Q: What surface of the target does the binder cover?

A: The target is a bacterial helix-turn-helix protein, possibly a single domain of it. The binder, an antibody Fv, lies across several helices and their connecting loops, where charged and polar side chains border a small hydrophobic patch.

Q: The target sequence is: MTYSPWTYWPIYANHNSTMRNDLCTIARFVLKKQRALLKISQEDLADRCQLDRTYISGFERGVRNISLNSLDKIIHGLGLTYEDFFNLCLQDFEENK

The starting Fv is: VH: EVQLLESGGDLIQPGGSLRLSCAASGVTFSDAYTSWVRQAPGKGLEWVSIIYSSGSTYYADSVKGRFTISRDNSKNTLYLQMHSLRAEDTAVYYCARRASYYYKEVWGKGTTVTVSS VL: DIVMTQSPSFLSASVGDRVTITCRASQGITKVLAWYQQKPGKAPKLLIQAATTLQSGVPSRFSGSGSGTEFTLTISSLQPEDFATYYCQQELLNPYTFGQGTKVEIK

Modelled complex:
């Protein structure tokens, strides 16, 4: 049996947490909030990102982690610059630490 | 170099049908957002339709049910099939392409559709 | 549909003038707004993307600002080649609507 780091992580580690203990959780709240404020459906965002529509829903529910490549696609799909995204992440972190 | 070239514009009677084509060189349509934008004589720009790499399509209300955007990846060509043409569809039709990661946008030179009796 | 309203629709100016064009969205679009320049008989040219990001080859006298619902295109010192029609476009929610345009003419 081959080991991989993800086989030791509990399936529910991120999906119920509101704590800003990791970048994935910060990104999830920031990007979910931005999508909701702009009234973009999960399906529309998936199309803009060239991602499977279940990827967006799984990410937003916290039942899957996100790769940096997929994060980049979602930032772009919401029309955010990297500066906008990092500032929103910093704001989210400061407001919830 | 990157170029988009529209064709198929013509003079046509109301109720008629026409298919516009947009051929790409230097870029591909299969991995991009591609769209049609039109401009009536003396008027502003109007977004018409988009097709995503997934094949998902969206239309302006003014053309919904009458126009169909499609893509042939083997020919690297975008199409706009127009039915039930009206006088208000008279315009220059542009195709435009945007790469998904870089906001890079390329426009064609346009093709003219005139709908009159 | 997100309605984009430009002001003014028409503007008369002299070479060297500072020109300001505004664009208002009917709902928040964060910074997902583009500015286009169009000269007669030509396709539109993208000037600014994401409200503030100047496209390659666009002169630095062009700048964009704003977020949410209010946006501004500024030309700091108008040049003869800048007499054109300018459009804003929201690029966030289908349909990706344009403003009605602002024609900048020589005074």
């Amino acid at each position: 049996m081959t080991y991989s780091p993800w086989t030791y992580w509990p399936i529910y580690a991120n999906h119920n947490s509101t704590m800003r203990n990791d970048l994935c959780t910060i990104a999830r709240f920031v990007l979910k909030k931005q999508r909701a404020l702009l009234k973009i459906s999960q399906e529309d965002l998936a199309d803009r990102c060239q991602l499977d529509r279940t990827y967006i829903s799984g990410f937003e529910r916290g039942v899957r982690n996100i790769s940096l490549n997929s994060l980049d696609k979602i930032i772009h799909g919401l029309g955010l610059t990297y500066e906008d995204f990092f500032n929103l992440c910093l704001q989210d972190f400061e407001e919830n630490k | 170099e990157v170029q988009l070239l529209e064709s198929g514009g013509d003079l046509i009677q109301p109720g008629g049908s026409l298919r516009l084509s947009c051929a790409a060189s230097g870029v591909t349509f299969s991995d991009a957002y591609t769209s049609w934008v039109r401009q009536a004589p003396g008027k502003g720009l109007e977004w018409v339709s988009i097709i995503y790499s997934s094949g998902s399509t969206y239309y302006a209300d003014s053309v919904k049910g009458r126009f169909t955007i499609s893509r042939d990846n083997s020919k690297n060509t975008l199409y706009l099939q127009m039915h039930s043409l009206r006088a208000e569809d008279t315009a220059v039709y542009y195709c435009a392409r945007r790469a998904s990661y870089y906001y890079k946008e390329v426009w064609g030179k346009g093709t003219t559709v005139t709908v009159s009796s | 549909d997100i309605v984009m309203t430009q002001s003014p629709s028409f503007l008369s100016a002299s070479v060297g003038d500072r020109v300001t064009i505004t664009c208002r969205a009917s709902q928040g679009i964060t910074k997902v707004l583009a500015w286009y320049q169009q000269k007669p008989g030509k396709a539109p040219k993208l000037l600014i993307q994401a409200a503030t990001t100047l496209q390659s080859g666009v002169p630095s006298r062009f700048s964009g600002s704003g977020s949410g619902t209010e946006f501004t295109l500024t030309i700091s010192s108008l040049q003869p080649e800048d007499f054109a029609t300018y459009y804003c476009q929201q690029e966030l929610l289908n349909p990706y609507t344009f403003g009605q345009g602002t024609k900048v003419e020589i005074k």

How do the two fit together?

A: The heavy chain (HC) meets target Asp44, Asp47, Gln50, Lys73 and His76. The light chain (LC) covers Leu38, Ile40, Arg48, Gly79 and Asp84. Numbering is sequential along each chain, and residues without HC or LC belong to the target. All structures and binding effects here are computed, not measured, and may be mistaken.

Q: Each round is compared with the parent, the best design so far. LC Thr30, in CDR-L1, rests against Leu38. Where does LC Thr30Asn stand?

A: Ahead in predicted binding, so it becomes the parent. Asn keeps Leu38, adds contact with Gly79 and hydrogen-bonds to the Leu78 backbone, while LC Lys31 gains a backbone-to-backbone hydrogen bond with Gly79. The amide probably reaches exposed backbone better than the shorter Thr does.

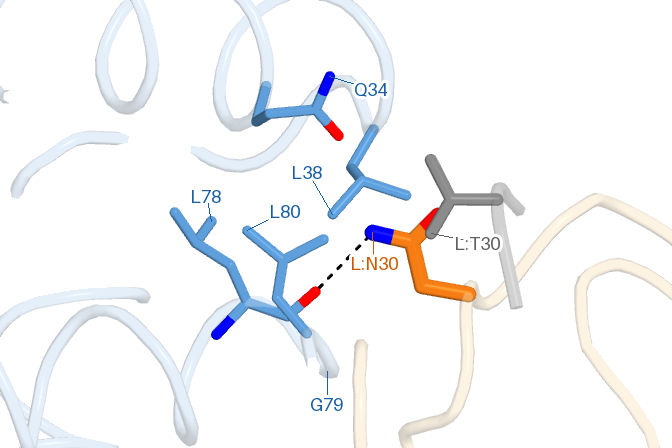
LC Thr30Asn near Gln34, Leu38, Leu78 and Gly79, with the old side chain gray, the new one orange and target residues blue. Only one of the repeated predictions is pictured each time, with dashes for its possible hydrogen bonds; the description keeps to bonds found in a majority of the models.

Q: HC Tyr33, in CDR-H1, lies against Gln50 and hydrogen-bonds to it through its backbone. Would HC Tyr33Leu be preferred?

A: No, the parent is predicted to bind far better. The variant finds no reliable pose. Leu lacks both the ring and the hydroxyl, and either could matter.

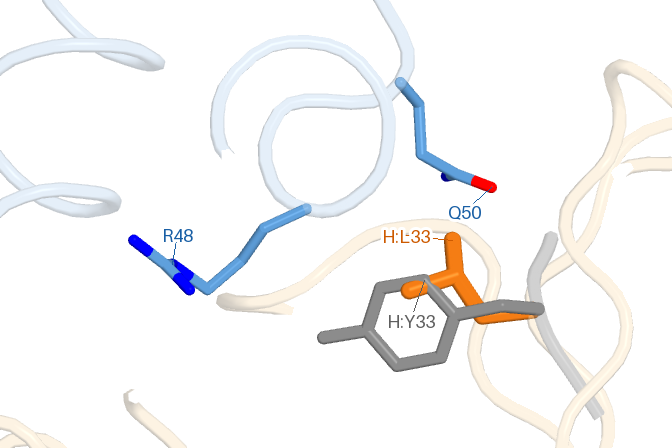
HC Tyr33Leu laid onto the parent's pose, near Arg48 and Gln50.

Q: HC Tyr52, in CDR-H2, leans on Asp47. Does HC Tyr52Arg compromise recognition?

A: No, predicted recognition is about the same, and the parent stays. Arg also lies against Asp47. HC Tyr33 gains a hydrogen bond to the Arg48 backbone, while HC Ser56 loses its bond to Asp47, so the changes may cancel.

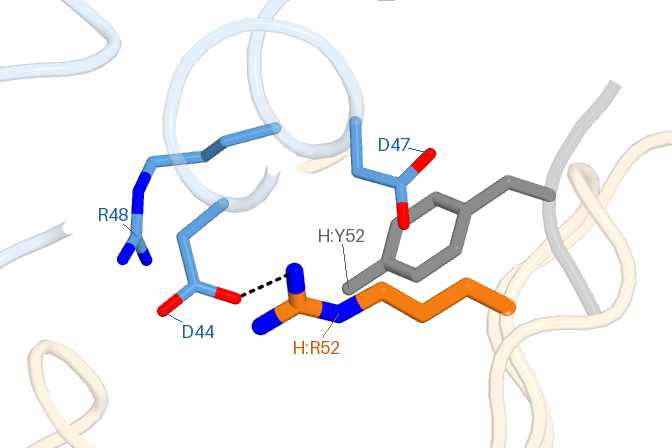
HC Tyr52Arg near Asp44, Asp47 and Arg48.

Q: At that same contact with Asp47, what's the verdict on HC Tyr52Gln?

A: Unfavourable, with much weaker predicted binding and no dependable pose. Tyr and Arg both offer a long side chain with a flat group, and Gln may be too small to cover Asp47 as they do.

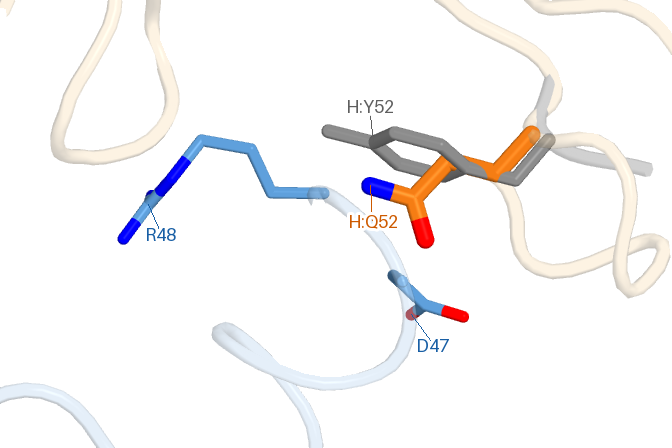
HC Tyr52Gln laid onto the parent's pose, near Asp47 and Arg48.

Q: LC Lys31, in CDR-L1, touches Gly79, bonds with it backbone to backbone, and forms a salt bridge with Asp84. Would LC Lys31Phe help or hurt?

A: Hurt, according to the prediction, and the parent stays. The variant's placement is uncertain, but Phe has no charge to offer Asp84, which is a plausible cause.

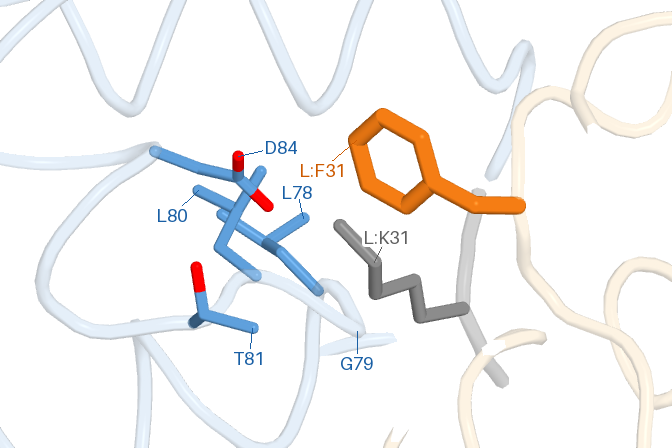
LC Lys31Phe near Gly79, Thr81 and Asp84.

Q: LC Asn30 contacts Leu38 and Gly79 and bonds to the Leu78 backbone. Where does LC Asn30Met stand?

A: Far behind the parent in predicted binding, without a trustworthy pose. Met is longer and cannot donate that hydrogen bond. The site seems to suit a compact polar residue despite the nearby leucine.

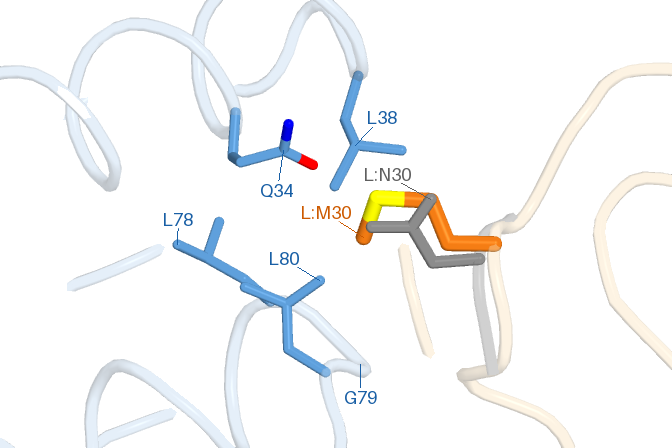
LC Asn30Met laid onto the parent's pose, near Leu38, Leu78 and Gly79.

Q: HC Ser100, in CDR-H3, only grazes Gln50. Would HC Ser100Pro be preferred?

A: Yes, it is predicted to bind far better, and it becomes the parent. Pro sits against Gln50. That is a small addition for so large a gain, so the ring may also help by restricting the backbone and holding the loop in shape.

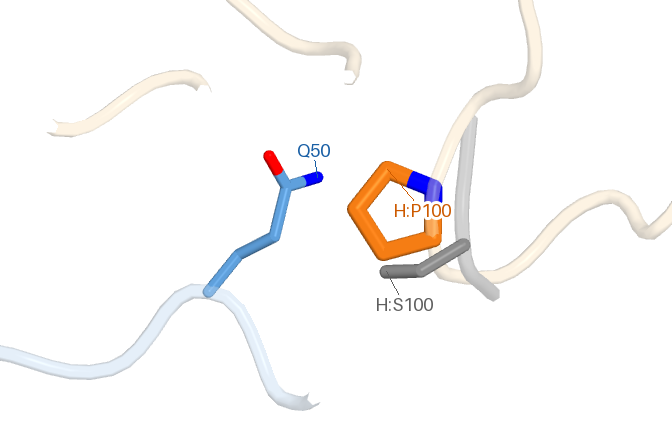
HC Ser100Pro beside Gln50.

Q: HC Tyr33 still rests on Gln50. Does HC Tyr33Trp compromise recognition?

A: Yes, severely in the prediction. Trp contacts Arg48 instead. LC Val32 gains contact with Gly79 and LC Asn94 bonds to Asp44, but LC Leu93 loses Ile40. The larger ring may shift the whole fit, and an aromatic residue alone seems insufficient here.

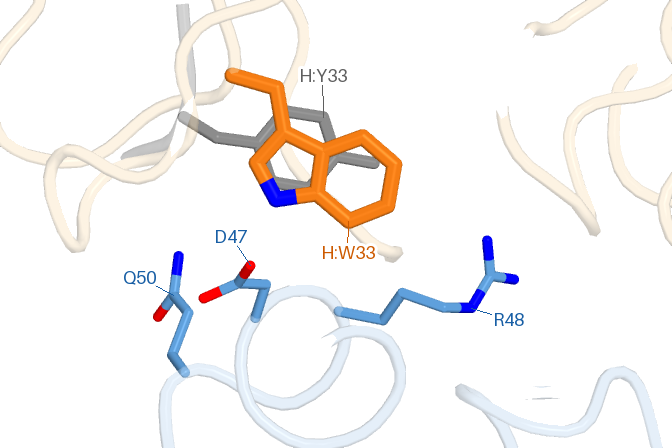
HC Tyr33Trp near Asp47, Arg48 and Gln50.

Q: HC Tyr52 remains against Asp47. What's the verdict on HC Tyr52Glu?

A: Strongly unfavourable for predicted binding, with no settled pose. Glu probably shares Gln's shortfall in size, and it also brings a negative charge toward an aspartate.

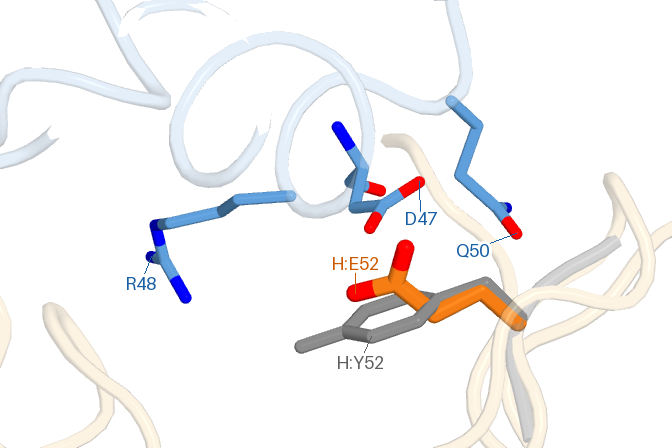
HC Tyr52Glu laid onto the parent's pose, near Asp47, Arg48 and Gln50.

Q: LC Lys31 now touches Thr81, alongside its Gly79 backbone bond and Asp84 salt bridge. Would LC Lys31Tyr help or hurt?

A: It is predicted to hurt greatly. The backbone bond survives, Tyr lies against Asp84, and LC Val32 gains contact with Gly79, but the salt bridge and the Thr81 contact go. As with Phe, a neutral ring seems a poor substitute for a flexible, positive side chain.

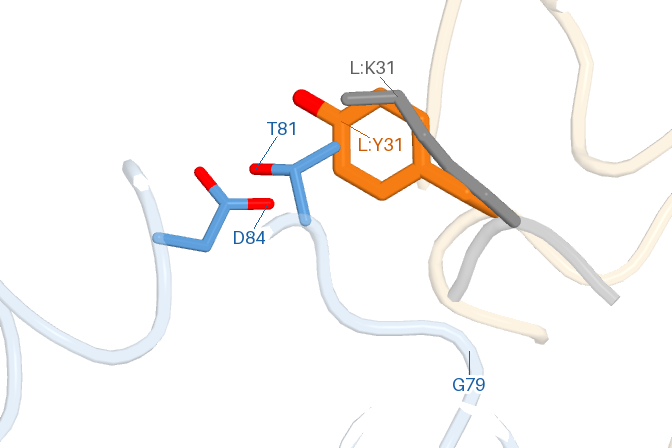
LC Lys31Tyr near Gly79, Thr81 and Asp84.

Q: LC Leu92, in CDR-L3, nestles against Leu38 and Ile40. Where does LC Leu92Arg stand?

A: Far behind the parent in predicted binding, and it cannot be placed with confidence. Pressing a long, charged side chain onto two hydrophobic residues is likely to be costly.

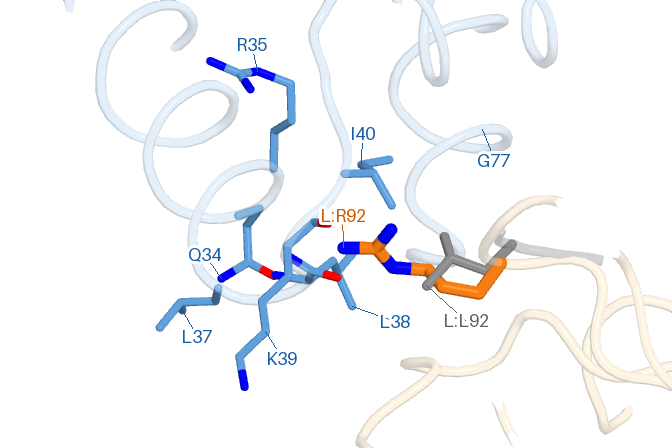
LC Leu92Arg laid onto the parent's pose, near Arg35, Leu38, Lys39 and Ile40.

Q: Returning to HC Tyr33 and its contact with Gln50, would HC Tyr33Phe be preferred?

A: No, the parent is expected to bind far better. Phe keeps Gln50 and adds Arg48, so the contacts do not explain the loss. Only the hydroxyl is removed, which suggests that it matters, and Leu and Trp lack it too.

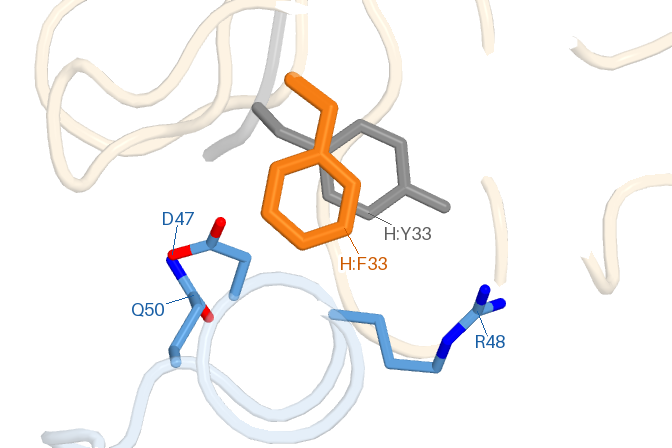
HC Tyr33Phe near Asp47, Arg48 and Gln50.

Q: LC Asn30 touches Leu38 and Gly79 and bonds to the Leu78 backbone, while LC Leu92 touches Leu38 and Ile40. Does LC Asn30Asp + LC Leu92Ile compromise recognition?

A: Yes, predicted recognition suffers badly, and no reliable pose emerges. Asp cannot donate a hydrogen bond as Asn does, and Ile branches closer to the backbone than Leu. Either or both could be responsible.

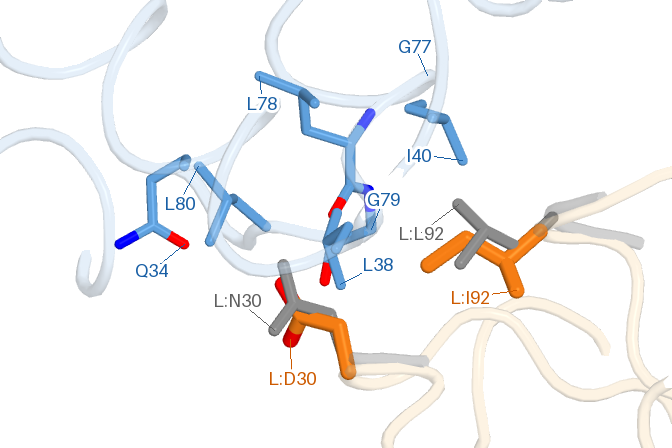
LC Asn30Asp + LC Leu92Ile laid onto the parent's pose, near Leu38, Ile40, Leu78 and Gly79.

Q: HC Tyr52 still lies on Asp47. What's the verdict on HC Tyr52Gln in the parent that carries HC Pro100?

A: Again unfavourable, with far weaker predicted binding and an uncertain pose. The proline in CDR-H3 apparently cannot make up for a smaller side chain over Asp47.

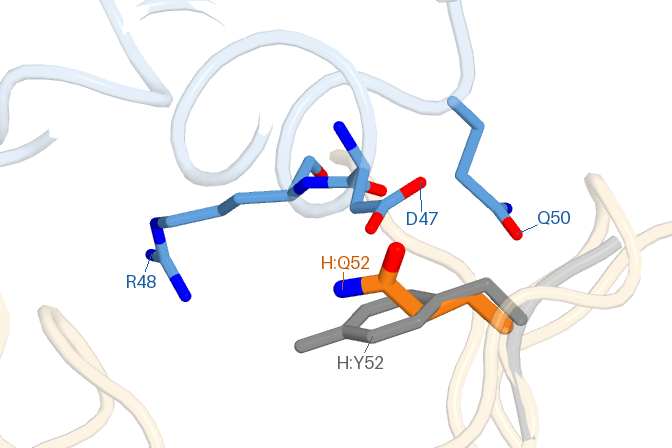
HC Tyr52Gln laid onto the parent's pose, near Asp47, Arg48 and Gln50.

Q: HC Thr34, in CDR-H1, has no steady target contact. LC Glu91, in CDR-L3, hydrogen-bonds to Arg48 through its backbone. Would HC Thr34Val + LC Glu91Asp help or hurt?

A: Help, in the prediction, and both enter the parent. LC Asp91 keeps the backbone bond and adds a salt bridge with Arg48, while HC Val34 still has no steady contact. HC Tyr58 loses a hydrogen bond to Asp47, and HC Pro100 loses its hold on Gln50. The shorter acid may position its charge better, but Val could contribute indirectly, so neither earns the credit alone.

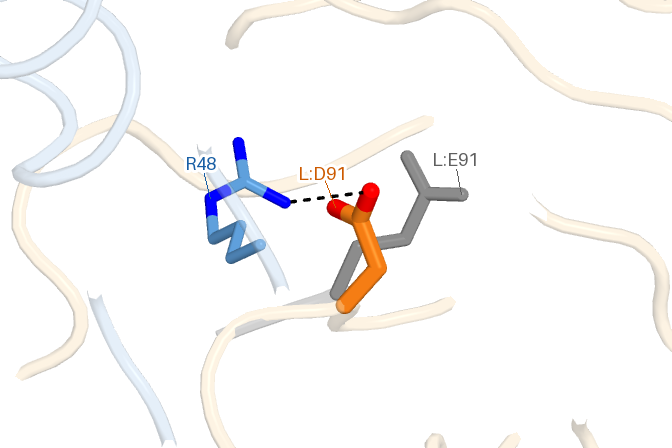
LC Glu91Asp beside Arg48.

Q: HC Tyr33 now just brushes Arg48. Where does HC Tyr33Met stand?

A: Far behind the parent in predicted binding, with no convincing pose. So light a contact does not explain that. Tyr may support the shape of the binding site in a way that Met, Leu, Phe and Trp cannot.

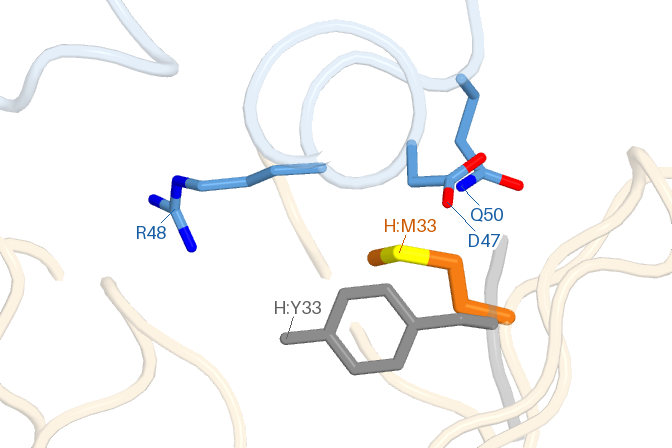
HC Tyr33Met laid onto the parent's pose, near Asp47, Arg48 and Gln50.

Q: HC Pro100 now grazes His76, and LC Val32, in CDR-L1, skims Arg48, Gly77, Leu78 and Gly79. Would HC Pro100Gln + LC Val32Glu be preferred?

A: No, the parent is predicted to bind far better, and the variant's placement is unreliable. Gln may loosen CDR-H3, and Glu may crowd a charge against the target's backbone. Their effects cannot be separated.

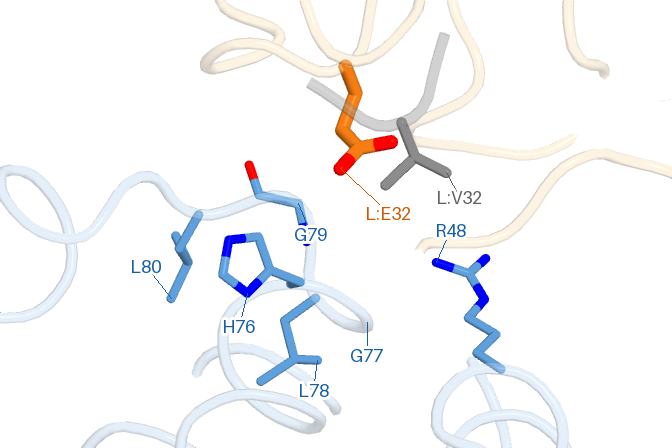
LC Val32Glu near Arg48, Gly77, Leu78 and Gly79.

Q: HC Tyr52 rests on Asp47, and LC Leu93, in CDR-L3, on Ile40. Does HC Tyr52Asn + LC Leu93Val compromise recognition?

A: Yes, predicted recognition falls sharply. Asn hydrogen-bonds to Asp47, but Val hardly reaches Leu38 and Ile40. HC Tyr101 loses its contact and hydrogen bond with Asp72, and LC Asp91 loses the Arg48 salt bridge. Shrinking both side chains may loosen the fit, though the share of each is unknown.

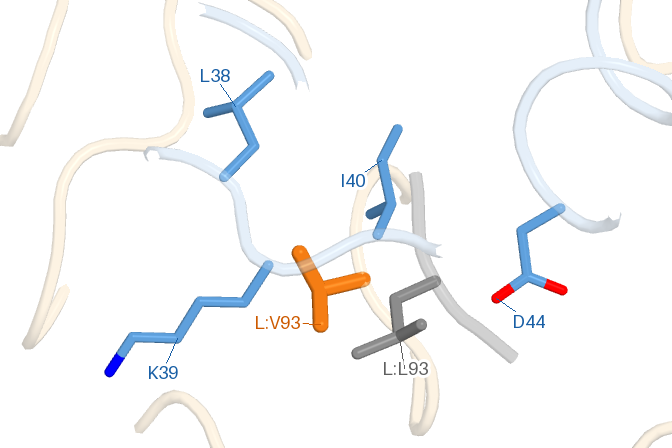
LC Leu93Val near Leu38, Lys39, Ile40 and Asp44.

Q: Which design is best overall?

A: The one carrying HC Thr34Val + HC Ser100Pro + LC Thr30Asn + LC Glu91Asp. It has a confidently modelled interface and is predicted to bind far better than the start.

Its sequence is: VH: EVQLLESGGDLIQPGGSLRLSCAASGVTFSDAYVSWVRQAPGKGLEWVSIIYSSGSTYYADSVKGRFTISRDNSKNTLYLQMHSLRAEDTAVYYCARRAPYYYKEVWGKGTTVTVSS VL: DIVMTQSPSFLSASVGDRVTITCRASQGINKVLAWYQQKPGKAPKLLIQAATTLQSGVPSRFSGSGSGTEFTLTISSLQPEDFATYYCQQDLLNPYTFGQGTKVEIK

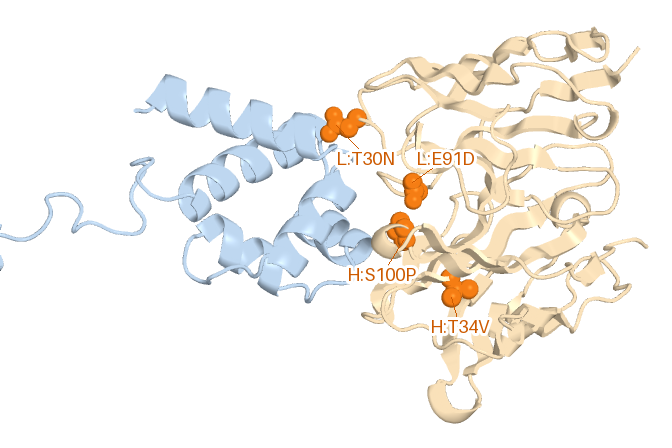
The final complex, with the target pale blue, the binder pale orange and the side chains that differ from the start as orange spheres.

Q: What does this target want from a binder?

A: On the light chain, the predictions favour leucines at LC 92 and 93 against the hydrophobic patch of Leu38 and Ile40. LC 30 suits Asn, which bonds to the Leu78 backbone and, in the final model, Gln34. LC 31 favours Lys, although its Asp84 salt bridge is not seen in that model. LC Asp91 pairs with Arg48, with its benefit seen only together with HC Val34.

On the heavy chain, they favour Tyr at HC 33, Pro at HC 100, and Tyr or Arg at HC 52 over Asp47. The hydroxyl-bearing HC Ser54, Ser56 and Tyr58 bond to Asp47 or Asp44, while HC Tyr101 and Tyr103 cover Asp72, Lys73 and His76, though none of these is tested by replacement.

The predictions argue against Arg on the hydrophobic patch, Met at LC 30, aromatic rings at LC 31, and Gln or Glu at HC 52. They also warn against replacing HC Tyr33, even with Phe, however light its contacts look.